Editing a minibinder against a Moritella acetyltransferase

The target is an acetyltransferase from an unclassified Moritella.

Target sequence: MSSLNIRVLNKEDWAIYKELRLLSLQDSPDSFGSSYEHEVLFANEEWVSRLDPDNRAKYARPLIAELNGVAIGLAWGMLHSPCDKTAHLYQMWVSSRVRGQGVGRLLLNKIIEWAKNCGLDYIYLAVTTTNMAAVHLYKTIGFEPCGSSERLREISVLSVQPMRLKLCANVASQTL

Starting binder: FTPRDEREAKERMKELKEQIKELSSDEEELEKLFKKQRKKAISEIDYFYALLKLYDILEKLKKEKKKK

Structure prediction before any mutation:
């Protein structure tokens, strides 16, 4: 009977996206390179623009998770260039109210599905090394470290670990 | 999105703008175009939307050059 829905954000969702993004930056500041103090200053049209399909086309997949109509999670898949073979996971967050209930896994699975449908080879992310729940989730799904840890911000004691998931591409008929 | 990611994105933007400048003769139009890219990119989404727009501009200019 509980209604968990994961859907693609469109530009009409800008207000709830803004609300949820700003909440994520306040709730989990150590999970993101960006900050509440900077993003709260955006004008509303900038929030609309992030979700405008003319801007993102097929290069981005912004998702919202809703439980009984209430927004509780975010994830973005994104390409860095038109010919990129790697999707990058950004803004991954689940409300503390529902953590431990598999919402993060469901969001990530939707991004994986999108990346496979686009014919991509990898998903890449960077996770704060002290975020043990997120590190565990990513490792359980099959992400592996793929480079040296770096600072979360220029002046921070926190580190992030790049991780990568190789997608089982149907078009890879042989090892090249 | 780390400080290394931000540096790499900024470097890529600079490279694309230089390539666009090499293919275009209208400096005034280029200045307007680059101003539209919003200098204040704070989030990874904003940086990569700006990059994707520059890729589109470059691709269009390459097609116009081929036709000449």
């Amino acid at each position: 009977m509980s209604s968990l829905n994961i859907r693609v954000l469109n530009k009409e969702d800008w207000a709830i996206y803004k609300e949820l993004r700003l909440l994520s930056l306040q709730d989990s500041p150590d999970s993101f390179g960006s900050s509440y103090e900077h993003e709260v200053l955006f004008a509303n049209e900038e929030w609309v623009s992030r979700l405008d399909p003319d801007n993102r086309a097929k290069y981005a997949r912004p998702l919202i998770a809703e439980l009984n109509g209430v927004a509780i999670g975010l994830a973005w898949g994104m390409l860095h260039s038109p010919c990129d073979k790697t999707a990058h996971l950004y803004q991954m967050w689940v409300s503390s109210r529902v953590r431990g209930q598999g919402v993060g896994r469901l969001l990530l699975n939707k991004i994986i599905e999108w990346a496979k449908n686009c014919g991509l080879d990898y998903i890449y992310l960077a996770v704060t090394t002290t975020n043990m729940a997120a590190v565990h989730l990513y490792k359980t799904i099959g992400f592996e470290p793929c480079g040296s840890s770096e600072r979360l911000r220029e002046i921070s004691v926190l580190s992030v670990q790049p991780m990568r998931l190789k997608l089982c591409a149907n078009v890879a008929s042989q090892t090249l | 999105f780390t400080p290394r990611d931000e540096r790499e994105a900024k470097e890529r933007m600079k490279e694309l703008k230089e390539q666009i400048k090499e293919l275009s003769s209208d400096e005034e139009e280029l200045e307007k175009l680059f101003k539209k890219q919003r200098k204040k990119a704070i989030s990874e989404i904003d940086y990569f939307y700006a990059l994707l727009k520059l890729y589109d501009i470059l691709e269009k200019l390459k097609k116009e050059k081929k036709k000449k």

All structures and binding effects described here were computed, and would need experiments to confirm them.

Step 1 applied R7M+E44V+Y55H to the starting binder, the initial reference, and was computed to be unfavorable. R7 had formed a salt bridge with target E154, E44 had hydrogen-bonded to target Q91 and rested on Y90, and Y55 had lain against target S81 and P82. The variant could not be placed reliably. Methionine and valine cannot supply those polar bonds, a plausible cost, though the three edits could not be separated.

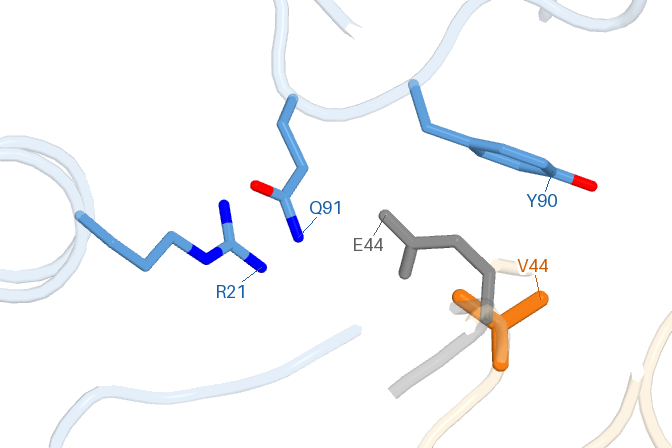
E44V near target R21, Y90 and Q91, with the old side chain gray, the new one orange and target residues blue. Dashes in these pictures mark polar contacts in a single prediction; only those that persist from model to model count as bonds in the text.

Step 2 tried E44K+F48L, and predicted binding was weaker. L48 kept the phenylalanine's contacts with target M78, H80 and Y90, but K44 gave up target Y90 and Q91 and only grazed G33. The bridge from binder R7 to target E154 also disappeared. The charge reversal or the smaller side chain at 48 could have been responsible.

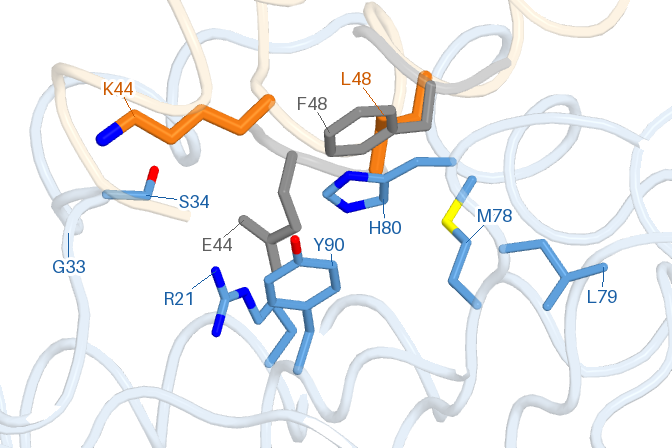
F48L and E44K with target G33, M78, H80 and Y90.

Step 3, I42K+I45F, was disfavored by the calculation. Binder I42 had touched target F42, while I45, on the binder's third helix, had sat against target R50 and W76. No dependable bound arrangement emerged. An aromatic ring may have been too bulky at 45, but the pair of edits could not establish that.

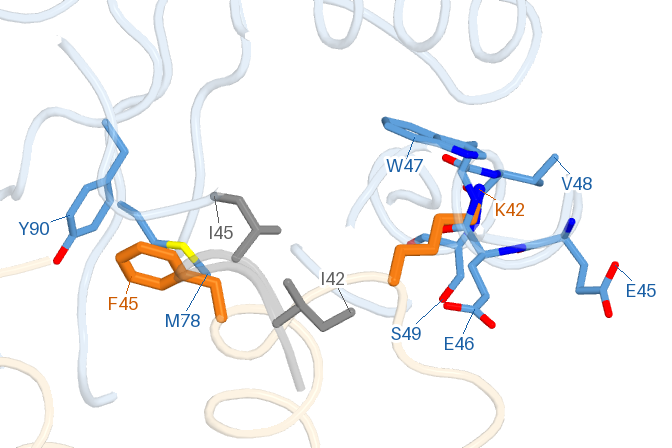
I45F and I42K, overlaid on the earlier design's pose, near target E46, M78 and Y90.

In step 4, S43P+D46P+L52M gave weaker predicted binding. P43 gained contact with target R50, but P46 lost the aspartate's salt bridge to that arginine. M52 kept target Y59 while letting go of S81 and P82. The binder shifted, forming a bridge from E44 to target R21 and losing several contacts at its N-terminus. Proline lacks a backbone NH, so it may also have disturbed the start of the third helix.

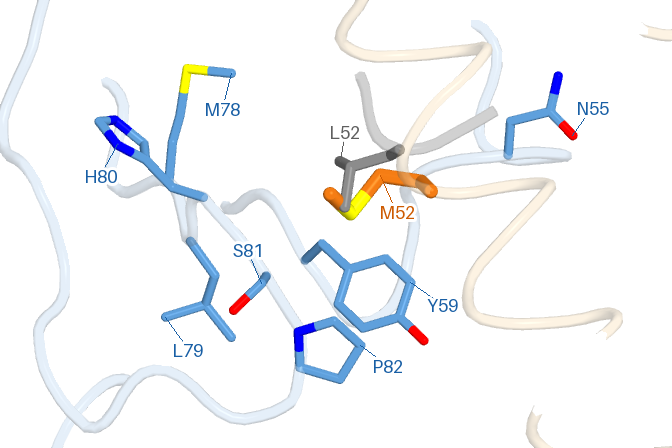
L52M with target Y59, S81 and P82.

Step 5 introduced Y49H+L52N and was computed to be favorable. H49 preserved the tyrosine's contacts with target R50, N55, R56 and M78, including a hydrogen bond to the R50 backbone, and added one to the N55 backbone. N52 stayed against target Y59 and S81 and hydrogen-bonded to the backbone of L79 and S81, which leucine's side chain cannot do. Satisfying these backbone groups probably outweighed the contacts lost by binder F1, P3 and R4. This variant became the reference.

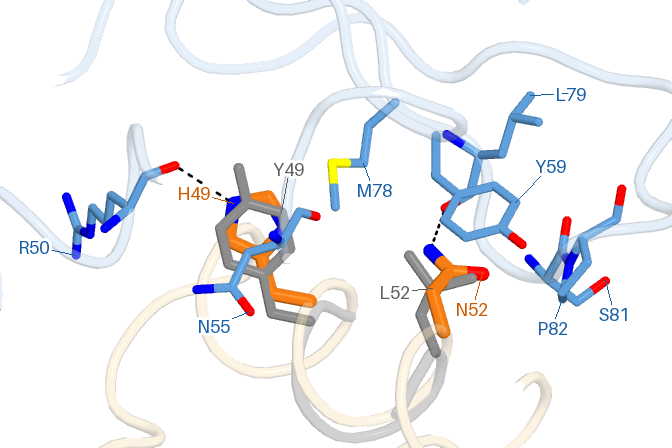
Y49H and L52N with target R50, N55, Y59, L79 and S81.

Step 6, S43E+F48Y+K53T, was strongly disfavored by the calculation. In the reference, S43 hydrogen-bonded to target R50, F48 lay against target M78, H80 and Y90, and K53 only brushed target N55. The variant's position on the target was uncertain, so no new contacts could explain the drop.

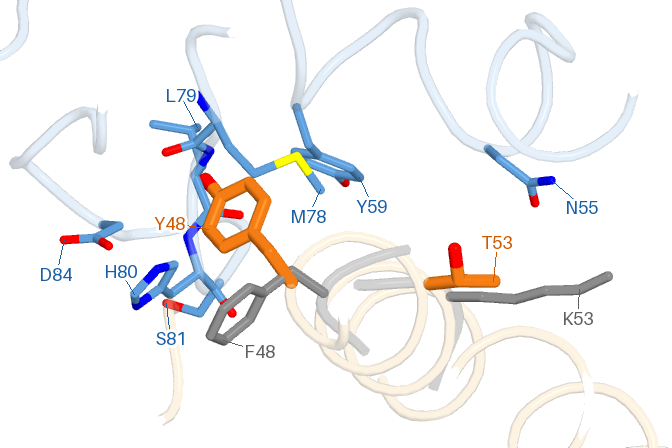
F48Y and K53T, overlaid on the earlier design's pose, near target N55, M78 and H80.

With F1M+I42K+S43E in step 7, predicted binding was stronger. M1, like F1, hardly met the target. In the loop before the third helix, K42 left target H38, kept F42 and formed a salt bridge with E46. E43 traded the serine's bond to target R50 for hydrogen bonds to S34 and H38, despite lying near the like-charged E39. Binder D5 gained a hydrogen bond to target Y90, while R7 lost its bridge to E154.

The new polar loop contacts were a likely source of the gain. I42K and S43E had each appeared in a disfavored combination, which showed why one edit should not be judged by its group. All three edits were carried into the reference.

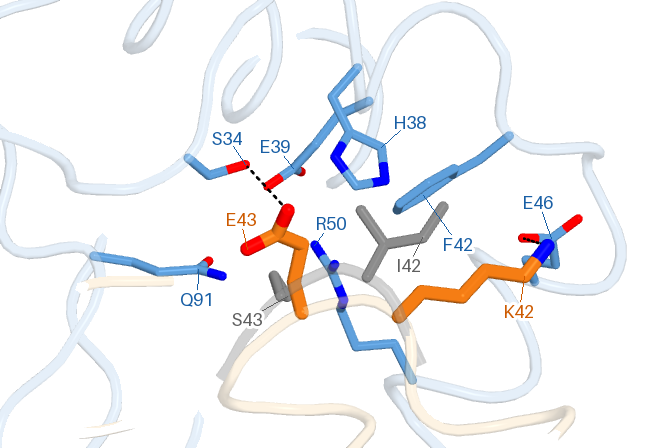
S43E and I42K with target S34, H38, E39, F42 and E46.

Step 8 made L51I+D56E, which was favored by the calculation. Residue 51 only skimmed target H80 before and after, and E56 kept just a faint contact with target Y59, to which D56 had hydrogen-bonded. The contacts did not explain the improvement. The variant became the new reference.

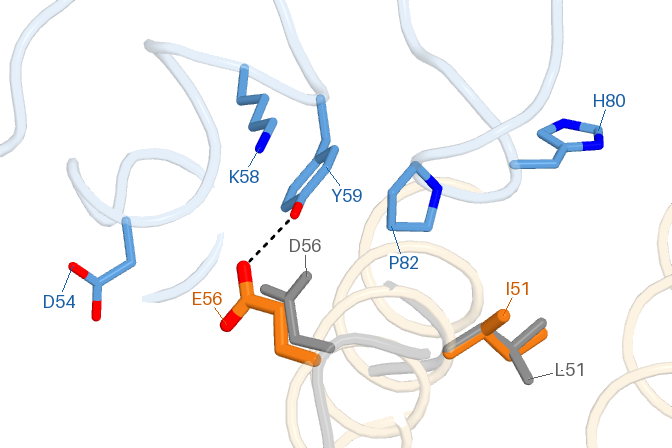
D56E and L51I with target Y59, H80 and P82.

In step 9, Q37L+K53T was computed to be unfavorable. Residue 37, on the binder's second helix, had no lasting target contact in either form, and residue 53 merely moved its light touch from target D54 to N55. Elsewhere, binder D5 lost target Y90 and R7 lost the salt bridge it made in the reference with target E150, although T2 gained a hydrogen bond to E150. Any cost therefore seemed indirect.

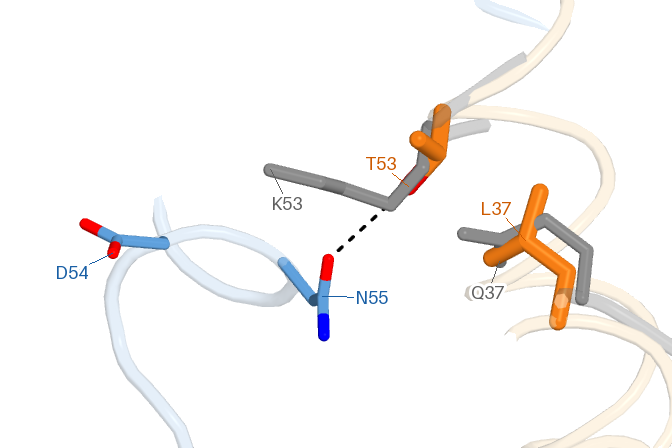
K53T and Q37L with target D54 and N55.

Step 10 tested K21R+F48Y+I57T, and predicted binding was much weaker. Binder residues 21 and 57 stayed clear of the target, and Y48 touched target M78 and H80 just as F48 had. The links from D5 to target Y90 and from R7 to target E150 again vanished. Tyrosine's hydroxyl may have been awkward at this site, but the local contacts did not account for so large a loss.

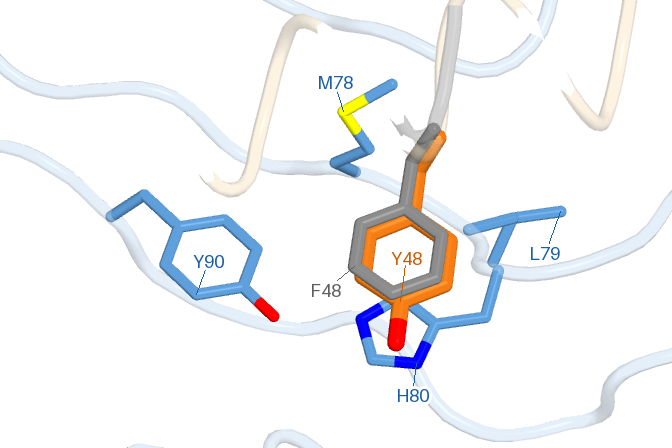
F48Y with target M78, L79, H80 and Y90.

The calculation disfavored step 11, E8F+E56K. E8, on the binder's first helix, had hydrogen-bonded to target H80 while sitting near the negatively charged D84. F8 removed that like-charge pairing and still touched H80, but could not form the bond. K56 grazed target D54 instead of Y59, and binder N52 lost its packing against target S81. The hydrogen bond may have been worth more than the relief of repulsion.

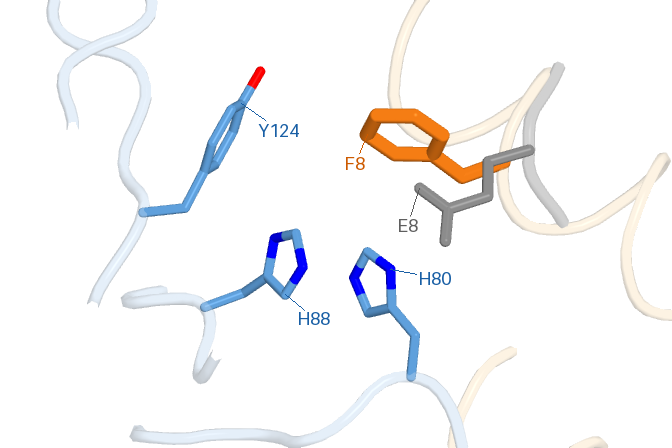
E8F with target H80, H88 and Y124.

Step 12, D46E+F48M, weakened predicted binding. The longer glutamate at binder position 46 retained the salt bridge to target R50. M48 kept target M78 but lost H80, as did binder E8, and binder K42 no longer lay against target E46. A flat ring at 48 may have supported the contacts around H80 better than a flexible chain could.

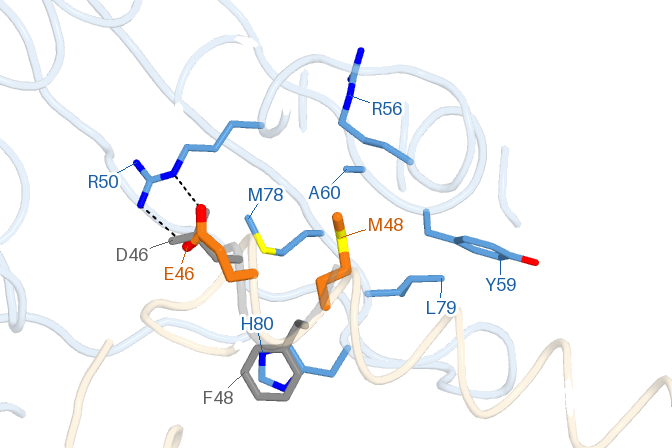
F48M and D46E with target R50, M78 and H80.

Step 13 combined T2L+K36R+Q37L and was computed to be strongly unfavorable. T2 had made only glancing contact with target G33 and L152, and binder residues 36 and 37 had made none that persisted. The calculation found no convincing placement for the variant, and such sparse former contacts did not explain why.

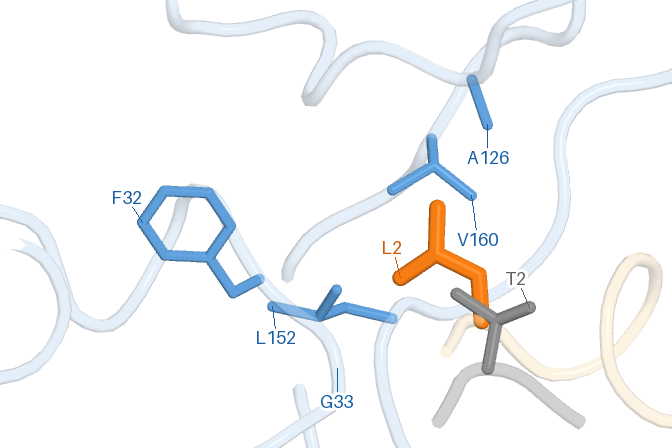
T2L with target G33, L152 and V160.

For step 14, T2L+K14E+F48Y, predicted binding was far weaker. Yet L2 settled against target E150 and V160, Y48 added a hydrogen bond to target H80, and E43 gained a salt bridge to target R21. Binder residue 14 remained off the interface. Against these gains, D5 lost target Y90 and R7 lost target E150. All three combinations containing F48Y had now been strongly disfavored, casting suspicion on that edit without isolating it.

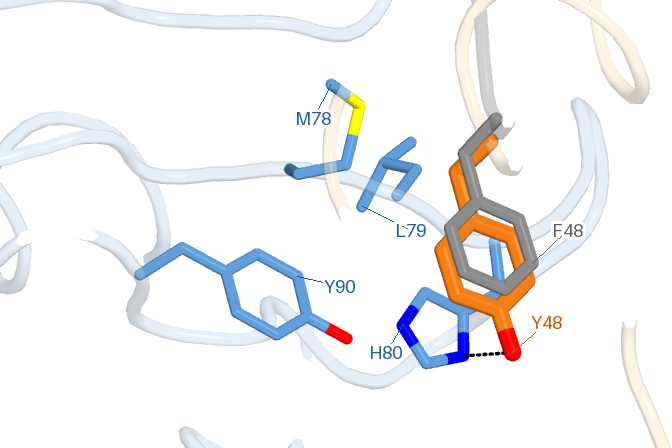
F48Y with target M78, H80 and Y90.

Step 15, M1Y+I45W, was heavily disfavored by the calculation. M1 had only brushed target G33 and S34, whereas I45 had nestled among target R50, W76, M78 and Y90. No trustworthy complex was obtained. Tryptophan may have overfilled a space that suited isoleucine, consistent with the phenylalanine result in step 3.

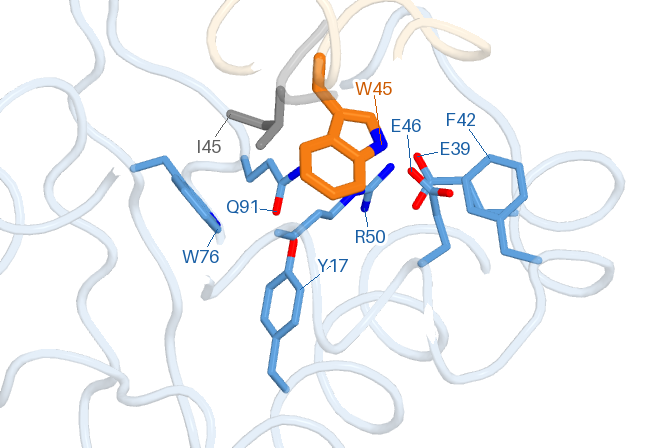
I45W, overlaid on the earlier design's pose, near target R50, W76 and Q91.

In step 16, E43R+I45F made predicted binding much weaker. R43 abandoned the hydrogen bonds to target S34 and H38, turning toward target F42 and forming a salt bridge with E46, both already partners of binder K42. F45 kept the isoleucine's neighbors and added target Q91, while binder E44 lost target Y90 and P3 lost target R153. The missing hydrogen bonds, crowding by the ring, or both could have caused the decline.

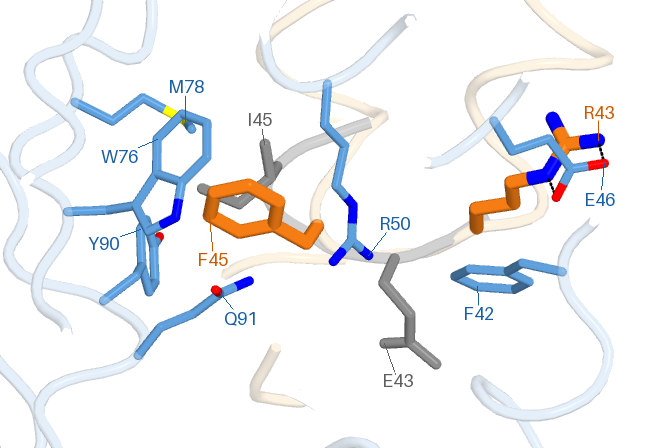
I45F and E43R with target F42, E46, R50, W76 and Q91.

The best design overall was the reference from step 8, which carried F1M+I42K+S43E+Y49H+L51I+L52N+D56E. Its predicted binding was far stronger than that of the starting binder, and its interface was modelled with confidence.

Final binder: MTPRDEREAKERMKELKEQIKELSSDEEELEKLFKKQRKKAKEEIDYFHAINKLYEILEKLKKEKKKK

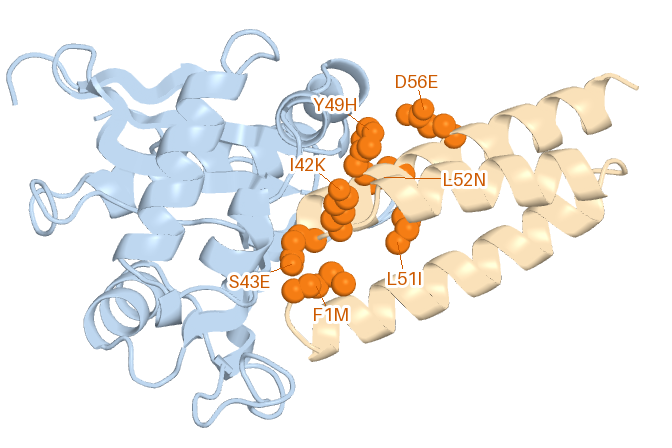
The whole final complex, with the target pale blue, the binder pale orange and side chains that differ from the start as orange spheres.

The predictions favored an interface centered on the binder's third helix: a compact hydrophobic isoleucine at 45 against target R50, W76, M78 and Y90, phenylalanine at 48 against target M78 and H80, and an acid at 46 paired with target R50. Small polar side chains were preferred as a pair at 49 and 52, with histidine against target N55 and M78 and asparagine bonding to the L79 backbone. Binder E44 on target Y90 and Y55 on target S81 and P82 flanked this center.

Around it, the calculation favored polar partners. The loop carried lysine at 42 beside target F42 and E46, and glutamate at 43 bonding to target S34 and H38. On the first helix, D5 and E8 hydrogen-bonded to target Y90 and H80, while R7 and R12 formed salt bridges with target E150 and D84.

The predictions argued against aromatic residues at 45, tyrosine, leucine or methionine at 48, prolines at the start of the third helix, and stripping the acids from 8, 43 or 44. Because every step combined edits, these preferences remained inferences about individual positions.